# A nanobody interface with an oxidoreductase

## The starting interface

The starting design is a 122-residue nanobody (VHH) that sits against two helices and an adjoining loop of its target, an oxidoreductase. All structures and outcomes here are computed by a predictive model rather than measured.

Target sequence: MAWWRRRKGGRTSGGSAAPSKDDARRARKHFTEFASSRRGVEAFVEPATHVTATTVILIAHDGEWTRRAVASREDGFRIATELQLPTYDVNQTGYPQRMRDWNARQRGR

Starting nanobody: QVQLVESGGALVQPGGSLRLSCAASGFTVSKSFMRWYRQAPGKEREWVAGITANGGDTSYEDSVEGRFTISRDDARNTVYLQMNSLKPEDTAVYYCTKRELIPGSNKTYEYWGQGTQVTVSS

In silico complex, binder last:
């Protein structure tokens, strides 16, 4: 049981607008905490749409994940690189099965 | 070979200050994601502070933010943790860590030092 259930403010849907400077700072702090407290964390950059900002999703070894809007695709990759995480463009790789399995377990609880 | 050596832990009174050092060899601290963790007796190891590779952005666990400062001295290849306004709940062994991301791999490895004991007691 390595999941992070008390962090309700740490998750956003993919419909977020571009972050403010304060939101971007809080996102970097949040990602640092997530990447420091879990094993096997990988980063996935989700591209912007005309209604959503670019987002980064971090996914731990057990499939637990967190998502935050970032300023741009470049910023998403820069953040992940500075945390020394394996980093992927979600359009090229898709999401790993462990994330889907995690989500299924949360719903079936 | 990667080595991390923590030092500076001591017995201090509540409200006191300490500076921990993490002397690194075998790699460049400014090119690494460096962190401090702590482990109190009977508890799980917890993250305390981090400083990112290159840009040096700092982040802190909520209970230490405003009291602790992580920094690095690139010339000495050393990471510091300045701890002010120490409380009994800060009592723990403090560890410095370095992440390694192997190029062409999706695997990471964490190097850990041996730790330095901080005890805050009246």
């Amino acid at each position: 049981m390595a999941w992070w259930r008390r962090r309700k403010g740490g998750r956003t849907s993919g419909g977020s607008a571009a972050p403010s400077k304060d939101d971007a700072r809080r996102a970097r702090k949040h990602f640092t905490e997530f990447a420091s407290s879990r094993r096997g964390v990988e980063a996935f950059v989700e591209p912007a749409t005309h209604v959503t900002a670019t987002t980064v999703i971090l996914i731990a070894h057990d499939g637990e994940w967190t998502r935050r809007a970032v300023a741009s695709r470049e910023d998403g990759f820069r953040i992940a690189t500075e945390l020394q995480l394996p980093t992927y463009d979600v359009n090229q790789t898709g999401y790993p099965q462990r994330m889907r399995d995690w989500n299924a377990r949360q719903r079936g609880r | 070979q990667v080595q991390l050596v923590e030092s500076g832990g001591a017995l201090v009174q509540p409200g006191g200050s300490l500076r921990l050092s993490c002397a690194a060899s075998g790699f460049t601290v400014s090119k690494s994601f460096m962190r401090w963790y702590r482990q109190a007796p009977g508890k799980e190891r917890e993250w305390v502070a981090g400083i990112t590779a290159n840009g040096g952005d700092t982040s802190y666990e909520d209970s230490v933010e405003g009291r602790f400062t992580i920094s690095r001295d690139d010339a000495r290849n050393t990471v510091y943790l300045q701890m002010n306004s120490l409380k009994p709940e800060d009592t723990a062994v403090y560890y410095c860590t370095k992440r390694e991301l192997i190029p062409g791999s999706n695997k990471t490895y964490e190097y850990w030092g041996q730790g330095t004991q901080v005890t805050v007691s009246s």

Numbering is sequential along each chain, not by an antibody scheme. In CDR1, binder F33 rests on target T32, L83 and Q84, while framework residues Y37 and W47 meet the target helix around S36. In CDR2, binder A53 makes a backbone hydrogen bond with target E82, and binder D57 forms a salt bridge with target R28. CDR3 lies along target Q84 to P86.

Each round mutates the incumbent, the best design so far. Mutations carry forward only when the variant replaces it.

## CDR1 and CDR2 against the target helices

Round 1 introduces T52S in CDR2. Think of it as a predicted upgrade to binding, and the variant becomes the incumbent. Binder T52 leans on target E82, whereas serine only grazes target T32, E82 and L83. Elsewhere, binder R35 and W47 gain hydrogen bonds to target S36. Removing the methyl group may let the nanobody settle more comfortably against the helices.

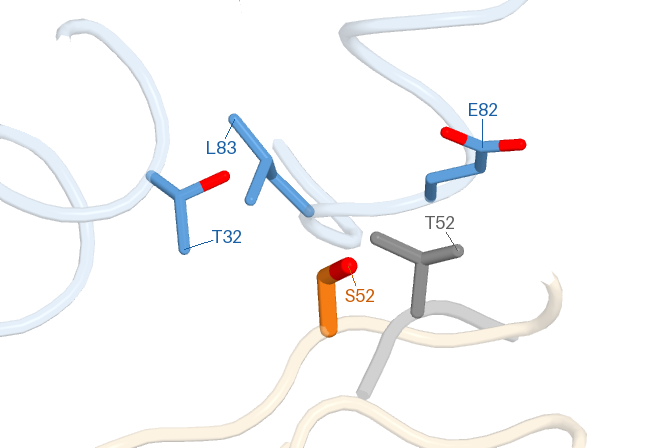
T52S beside target T32, E82 and L83, with the old side chain in gray, the new one in orange and target residues in blue. Each close-up shows one of several predicted models, with close polar atoms joined by dashes; the text goes by what most predictions agree on, which may be fewer bonds.

Round 2 makes S32Q in CDR1. By the model's reckoning, the variant is a weaker binder than the incumbent. Binder S32 hardly reaches target Q84, while the longer glutamine hydrogen-bonds to it, and binder R99 gains a backbone hydrogen bond to the same residue. These added contacts do not explain the decline.

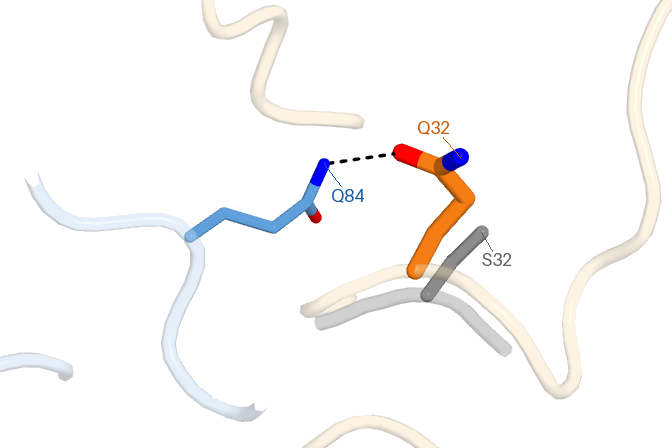
S32Q beside target Q84.

Round 3 tests F33I in CDR1. For this variant, predicted association with the target is strongly disfavored relative to the incumbent. The binder's phenylalanine spans target A35, S36, L83 and Q84, and with isoleucine the model cannot place the nanobody reliably. A shorter, β-branched side chain probably fits this space poorly despite being hydrophobic.

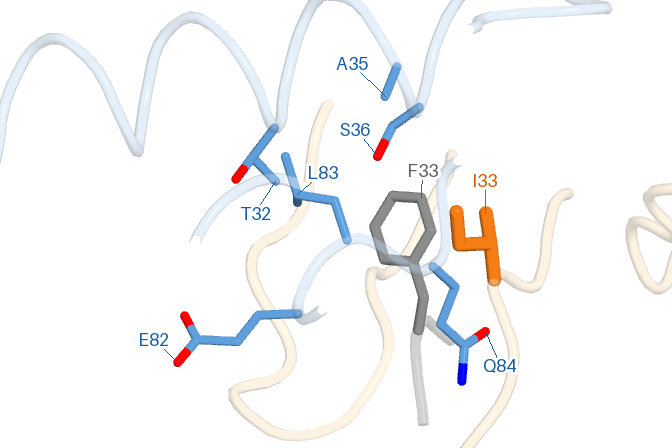
F33I among target T32, A35, S36, E82, L83 and Q84.

Round 4 brings S59K in CDR2. The verdict is sharply reduced predicted binding. Binder S59 lies against target T32 and E33, and the lysine variant has no dependable bound structure. Although lysine could in principle pair with that glutamate, there may be too little room for it so close to the helix.

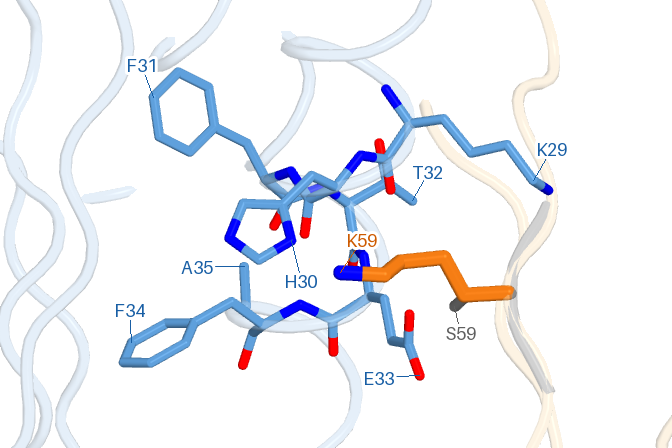
The S59K variant laid onto the incumbent's pose, with target K29 through A35.

Round 5 makes N54G in CDR2. Think of it as neutral for predicted binding, so the incumbent stays. Binder N54 rests on target E82, while glycine keeps no consistent contact, and binder R99 gains a hydrogen bond to the backbone of target A35. The asparagine side chain appears dispensable.

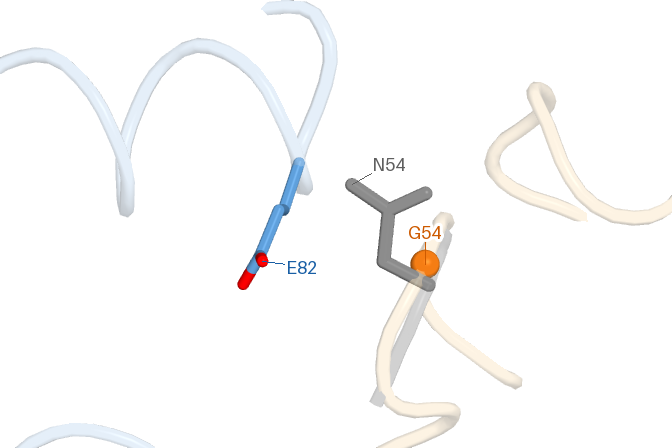
N54G beside target E82.

## CDR3 on the target loop and binder position 59 on the helix

Round 6 combines L101Q and N106V in CDR3. The model rates the variant a weaker binder than the incumbent. Glutamine keeps the leucine's contacts with target Q84, L85 and P86 and adds a hydrogen bond to the L85 backbone. Valine gives up the asparagine's hydrogen bond and packing with target Y88 and only brushes target E42. Binder T108 also leaves target P86. Either mutation could be responsible.

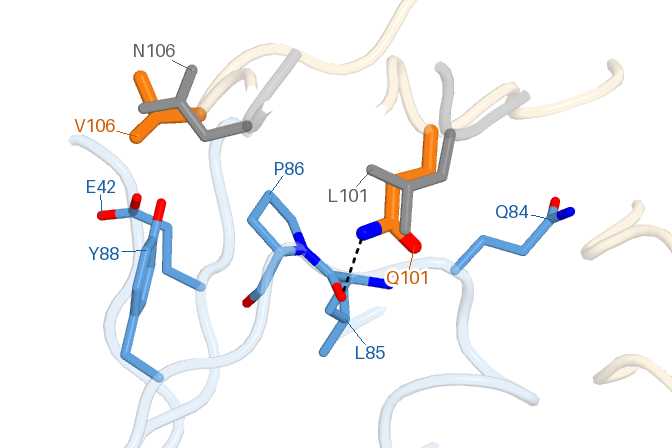
L101Q and N106V with target E42, Q84, L85, P86 and Y88.

Round 7 pairs S59I in CDR2 with L101F in CDR3. For the binder carrying both, modelled association is heavily disfavored relative to the incumbent. Isoleucine adds target K29 to the serine's contacts, and phenylalanine touches the same loop residues as leucine. However, binder N54 loses target E82 and binder D57 loses target T32. Bulk at position 59 may displace CDR2, but the two mutations are not separated here.

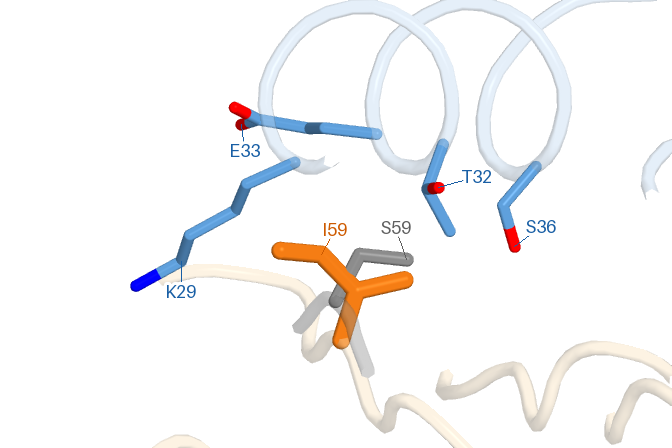
S59I with target K29, T32, E33 and S36.

Round 8 combines R99A and T108V in CDR3. The computed verdict is greatly reduced binding. In the incumbent, R99 hydrogen-bonds to the backbone of target L83 and lies on target Q84, while T108 touches target P86. The variant cannot be positioned with confidence. Loss of the arginine's reach is a plausible cause, though the valine may contribute.

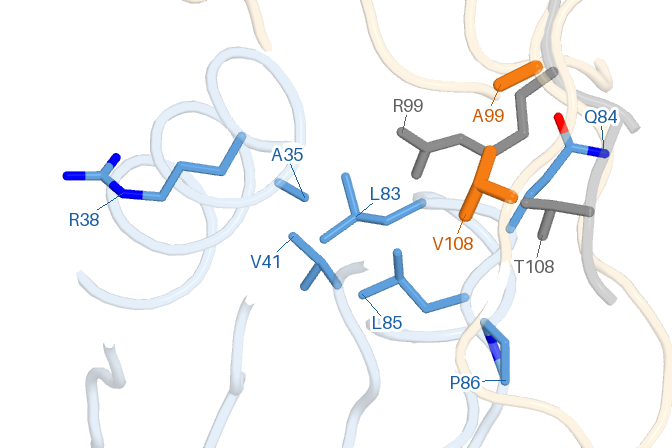
The R99A and T108V variant laid onto the incumbent's pose, with target A35, R38, V41 and L83 through P86.

Round 9 tries S59N in CDR2. Think of it as an expected downgrade to binding. Serine contacts target T32 and E33, whereas asparagine contacts K29 and T32. Binder F33 shifts from target A35 and S36 to T32, and binder R35 loses its hydrogen bond to the backbone of target S36. Even a modest increase in size seems to change how the nanobody sits.

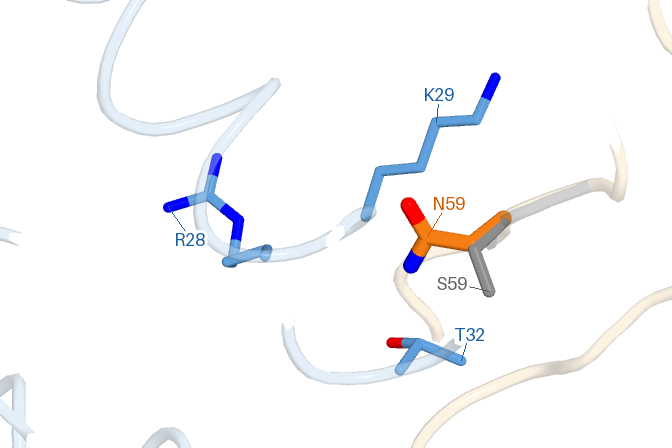
S59N with target R28, K29 and T32, the old binder laid onto the new pose.

Round 10 makes L101S in CDR3. By the model's reckoning, this variant binds more weakly than the incumbent. Leucine covers target Q84, L85 and P86, while serine retains only L85. New backbone hydrogen bonds from binder R99 and N106 apparently do not compensate, suggesting that nonpolar coverage of this loop matters.

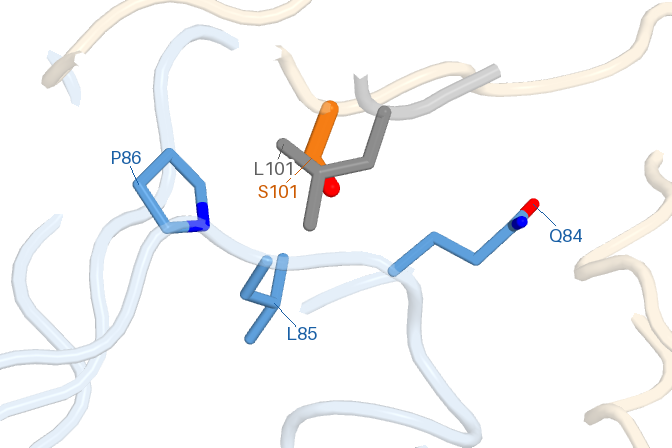
L101S against target Q84, L85 and P86.

Round 11 joins E100I and L101G in CDR3. Predicted association is far less favorable than for the incumbent. Binder position 100 has no stable target contact before or after. Glycine at 101 leaves only a glancing contact with target Q84, and binder T108 loses target P86. Lost packing fits the L101S result, although an indirect effect of E100I cannot be excluded.

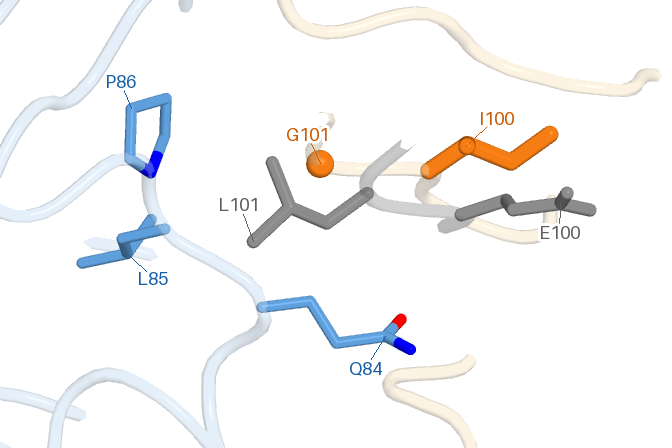
L101G and E100I with target Q84, L85 and P86.

## Side chains facing target L83 and Q84

Round 12 tests F33M in CDR1. The verdict is essentially unchanged predicted binding, and F33 stays. Methionine keeps the contacts with target S36, L83 and Q84, including the backbone hydrogen bond to Q84, but not the one with A35. Its long, flexible side chain presumably fills the space in a way isoleucine cannot, so an aromatic ring seems optional.

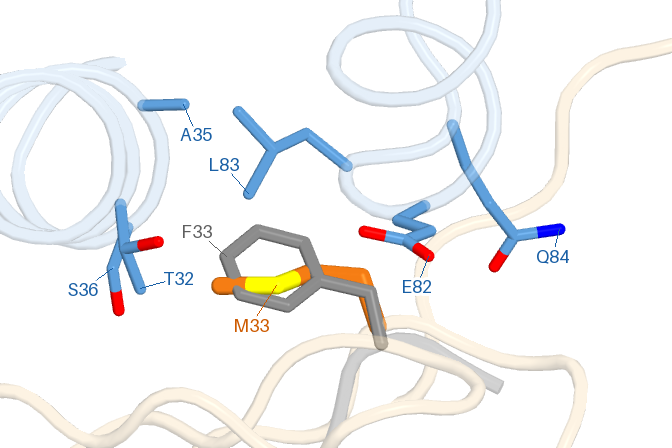
F33M among target T32, A35, S36, E82, L83 and Q84.

Round 13 makes R99K in CDR3. Think of it as a neutral mutation for modelled binding, and it is not kept. Lysine lacks the arginine's hydrogen bond to the backbone of target L83 and only skims L83, Q84 and L85. That bond therefore looks nonessential, and a long, positively charged side chain may be enough.

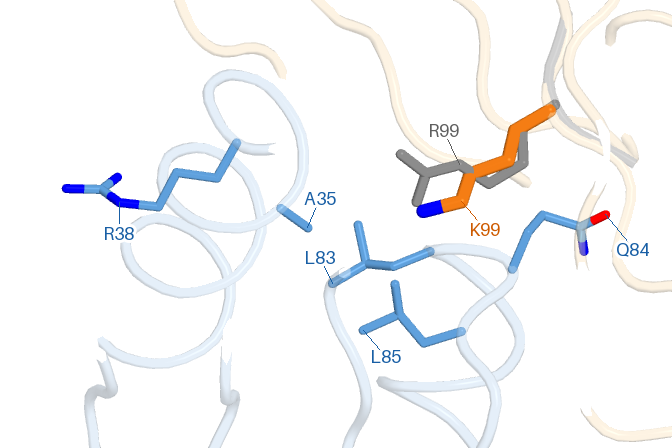
R99K with target A35, R38, L83, Q84 and L85.

## CDR2 and the edge of CDR1

Round 14 combines G55S and D57N in CDR2. By the model's reckoning, the variant is a stronger binder than the incumbent, which it replaces. Serine hydrogen-bonds to target E82, which glycine scarcely reaches. Asparagine keeps the contact with target T32 and gives up the salt bridge to target R28, but it also removes a negative charge near E82. Binder W47 loses its hydrogen bond to target S36. The gain could come from the new bond, relieved repulsion or both.

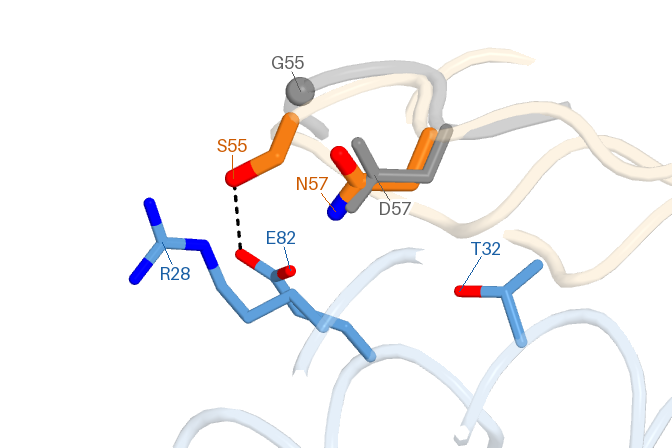
D57N and G55S with target R28, T32 and E82.

Round 15 introduces S59G in CDR2. For the binder carrying it, predicted association is favored over the incumbent, and the mutation carries forward. Serine lies against target T32 and E33 and by now hydrogen-bonds to S36, whereas glycine makes only faint contact with T32 and E33. Binder N57 moves from target T32 to a hydrogen bond with target R28, and binder Y60 gains a backbone hydrogen bond to target E33. Removing the side chain probably lets its neighbours approach the helix.

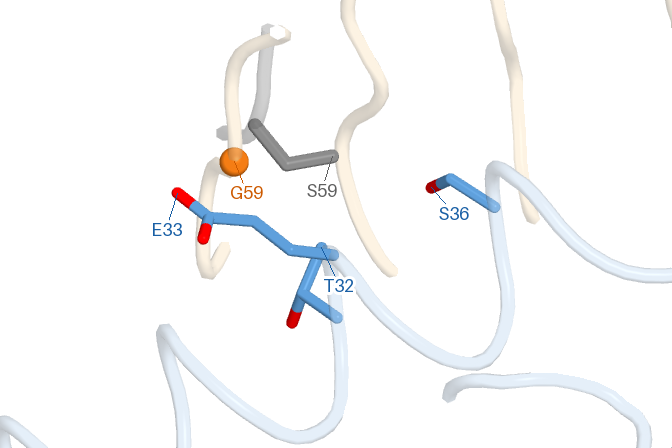
S59G with target T32, E33 and S36.

Round 16 makes K31T in CDR1. The computed verdict is about the same binding, so K31 stays. Lysine and threonine both make only marginal contact with target Q84, consistent with a peripheral position.

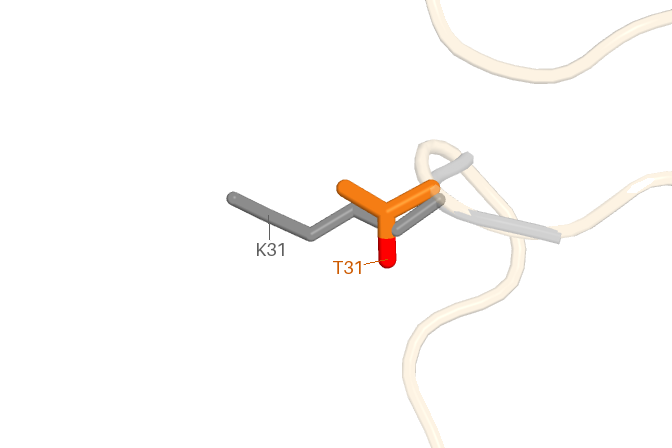
K31T, with no target residue close enough to be drawn.

Round 17 tests S52R in CDR2. Think of it as a severe downgrade to predicted binding. Binder S52 sits against target E82, and the arginine variant yields no trustworthy bound arrangement. Any attraction to the glutamate is probably outweighed by crowding, in line with the preference for serine over threonine.

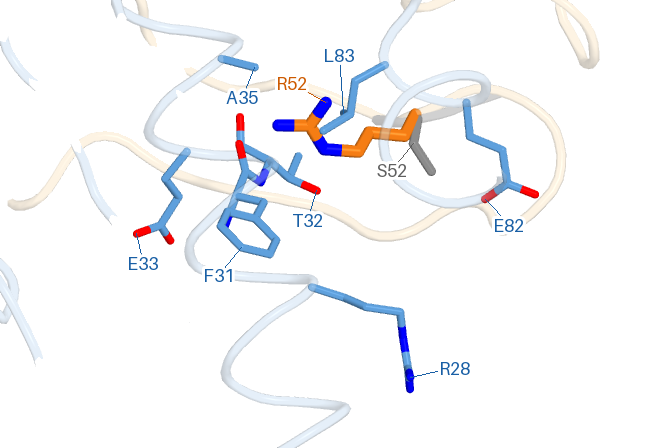
The S52R variant laid onto the incumbent's pose, with target residues including R28, T32, E82 and L83.

Round 18 makes G59Y in CDR2. The model reckons the variant a much weaker binder than the incumbent. Where glycine hardly meets the helix, tyrosine presses on target R28, K29 and T32. As with S59N, binder F33 shifts from target A35 and S36 to T32, and binder R35 loses its bond to the backbone of target S36. The ring seems to gain local contact at the expense of the overall fit.

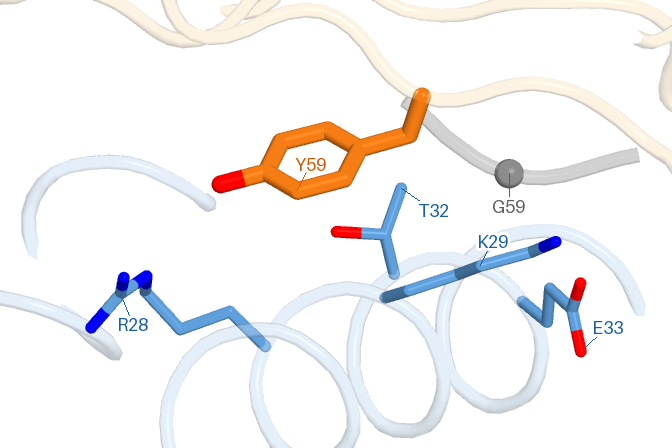
G59Y with target R28, K29, T32 and E33.

## The interface as a whole

The best design is the round 15 variant, carrying T52S, G55S, D57N and S59G. Its predicted binding is far better than that of the starting design, and its interface is modelled with confidence.

Final nanobody: QVQLVESGGALVQPGGSLRLSCAASGFTVSKSFMRWYRQAPGKEREWVAGISANSGNTGYEDSVEGRFTISRDDARNTVYLQMNSLKPEDTAVYYCTKRELIPGSNKTYEYWGQGTQVTVSS

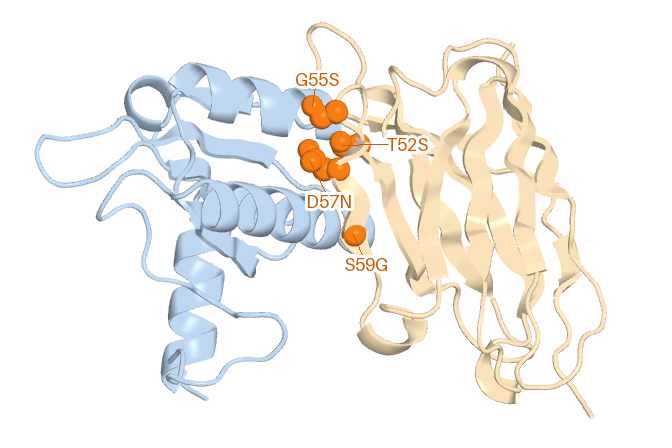
The whole final complex, with the target in pale blue, the binder in pale orange and side chains that differ from the start as orange spheres.

The predictions favor a binder that spans the target helices with a large hydrophobic residue at position 33, either phenylalanine or methionine, and covers target Q84 and P86 with leucine at 101. Arginine and lysine serve about equally at binder position 99. Binder R35, Y37 and W47 surround target S36 in the final model, though their importance is untested.

In CDR2, the predictions favor small or neutral polar residues: serine at 52, glycine at 59, and serine at 55 together with asparagine at 57, which hydrogen-bond to target R78 and E82 and to target R28, respectively. They disfavor larger side chains at binder positions 52 and 59, even when the charge looks complementary, as well as β-branched isoleucine at 33 and a small residue at 101. Against this target, a close overall fit appears to count for more than an added contact at any one position.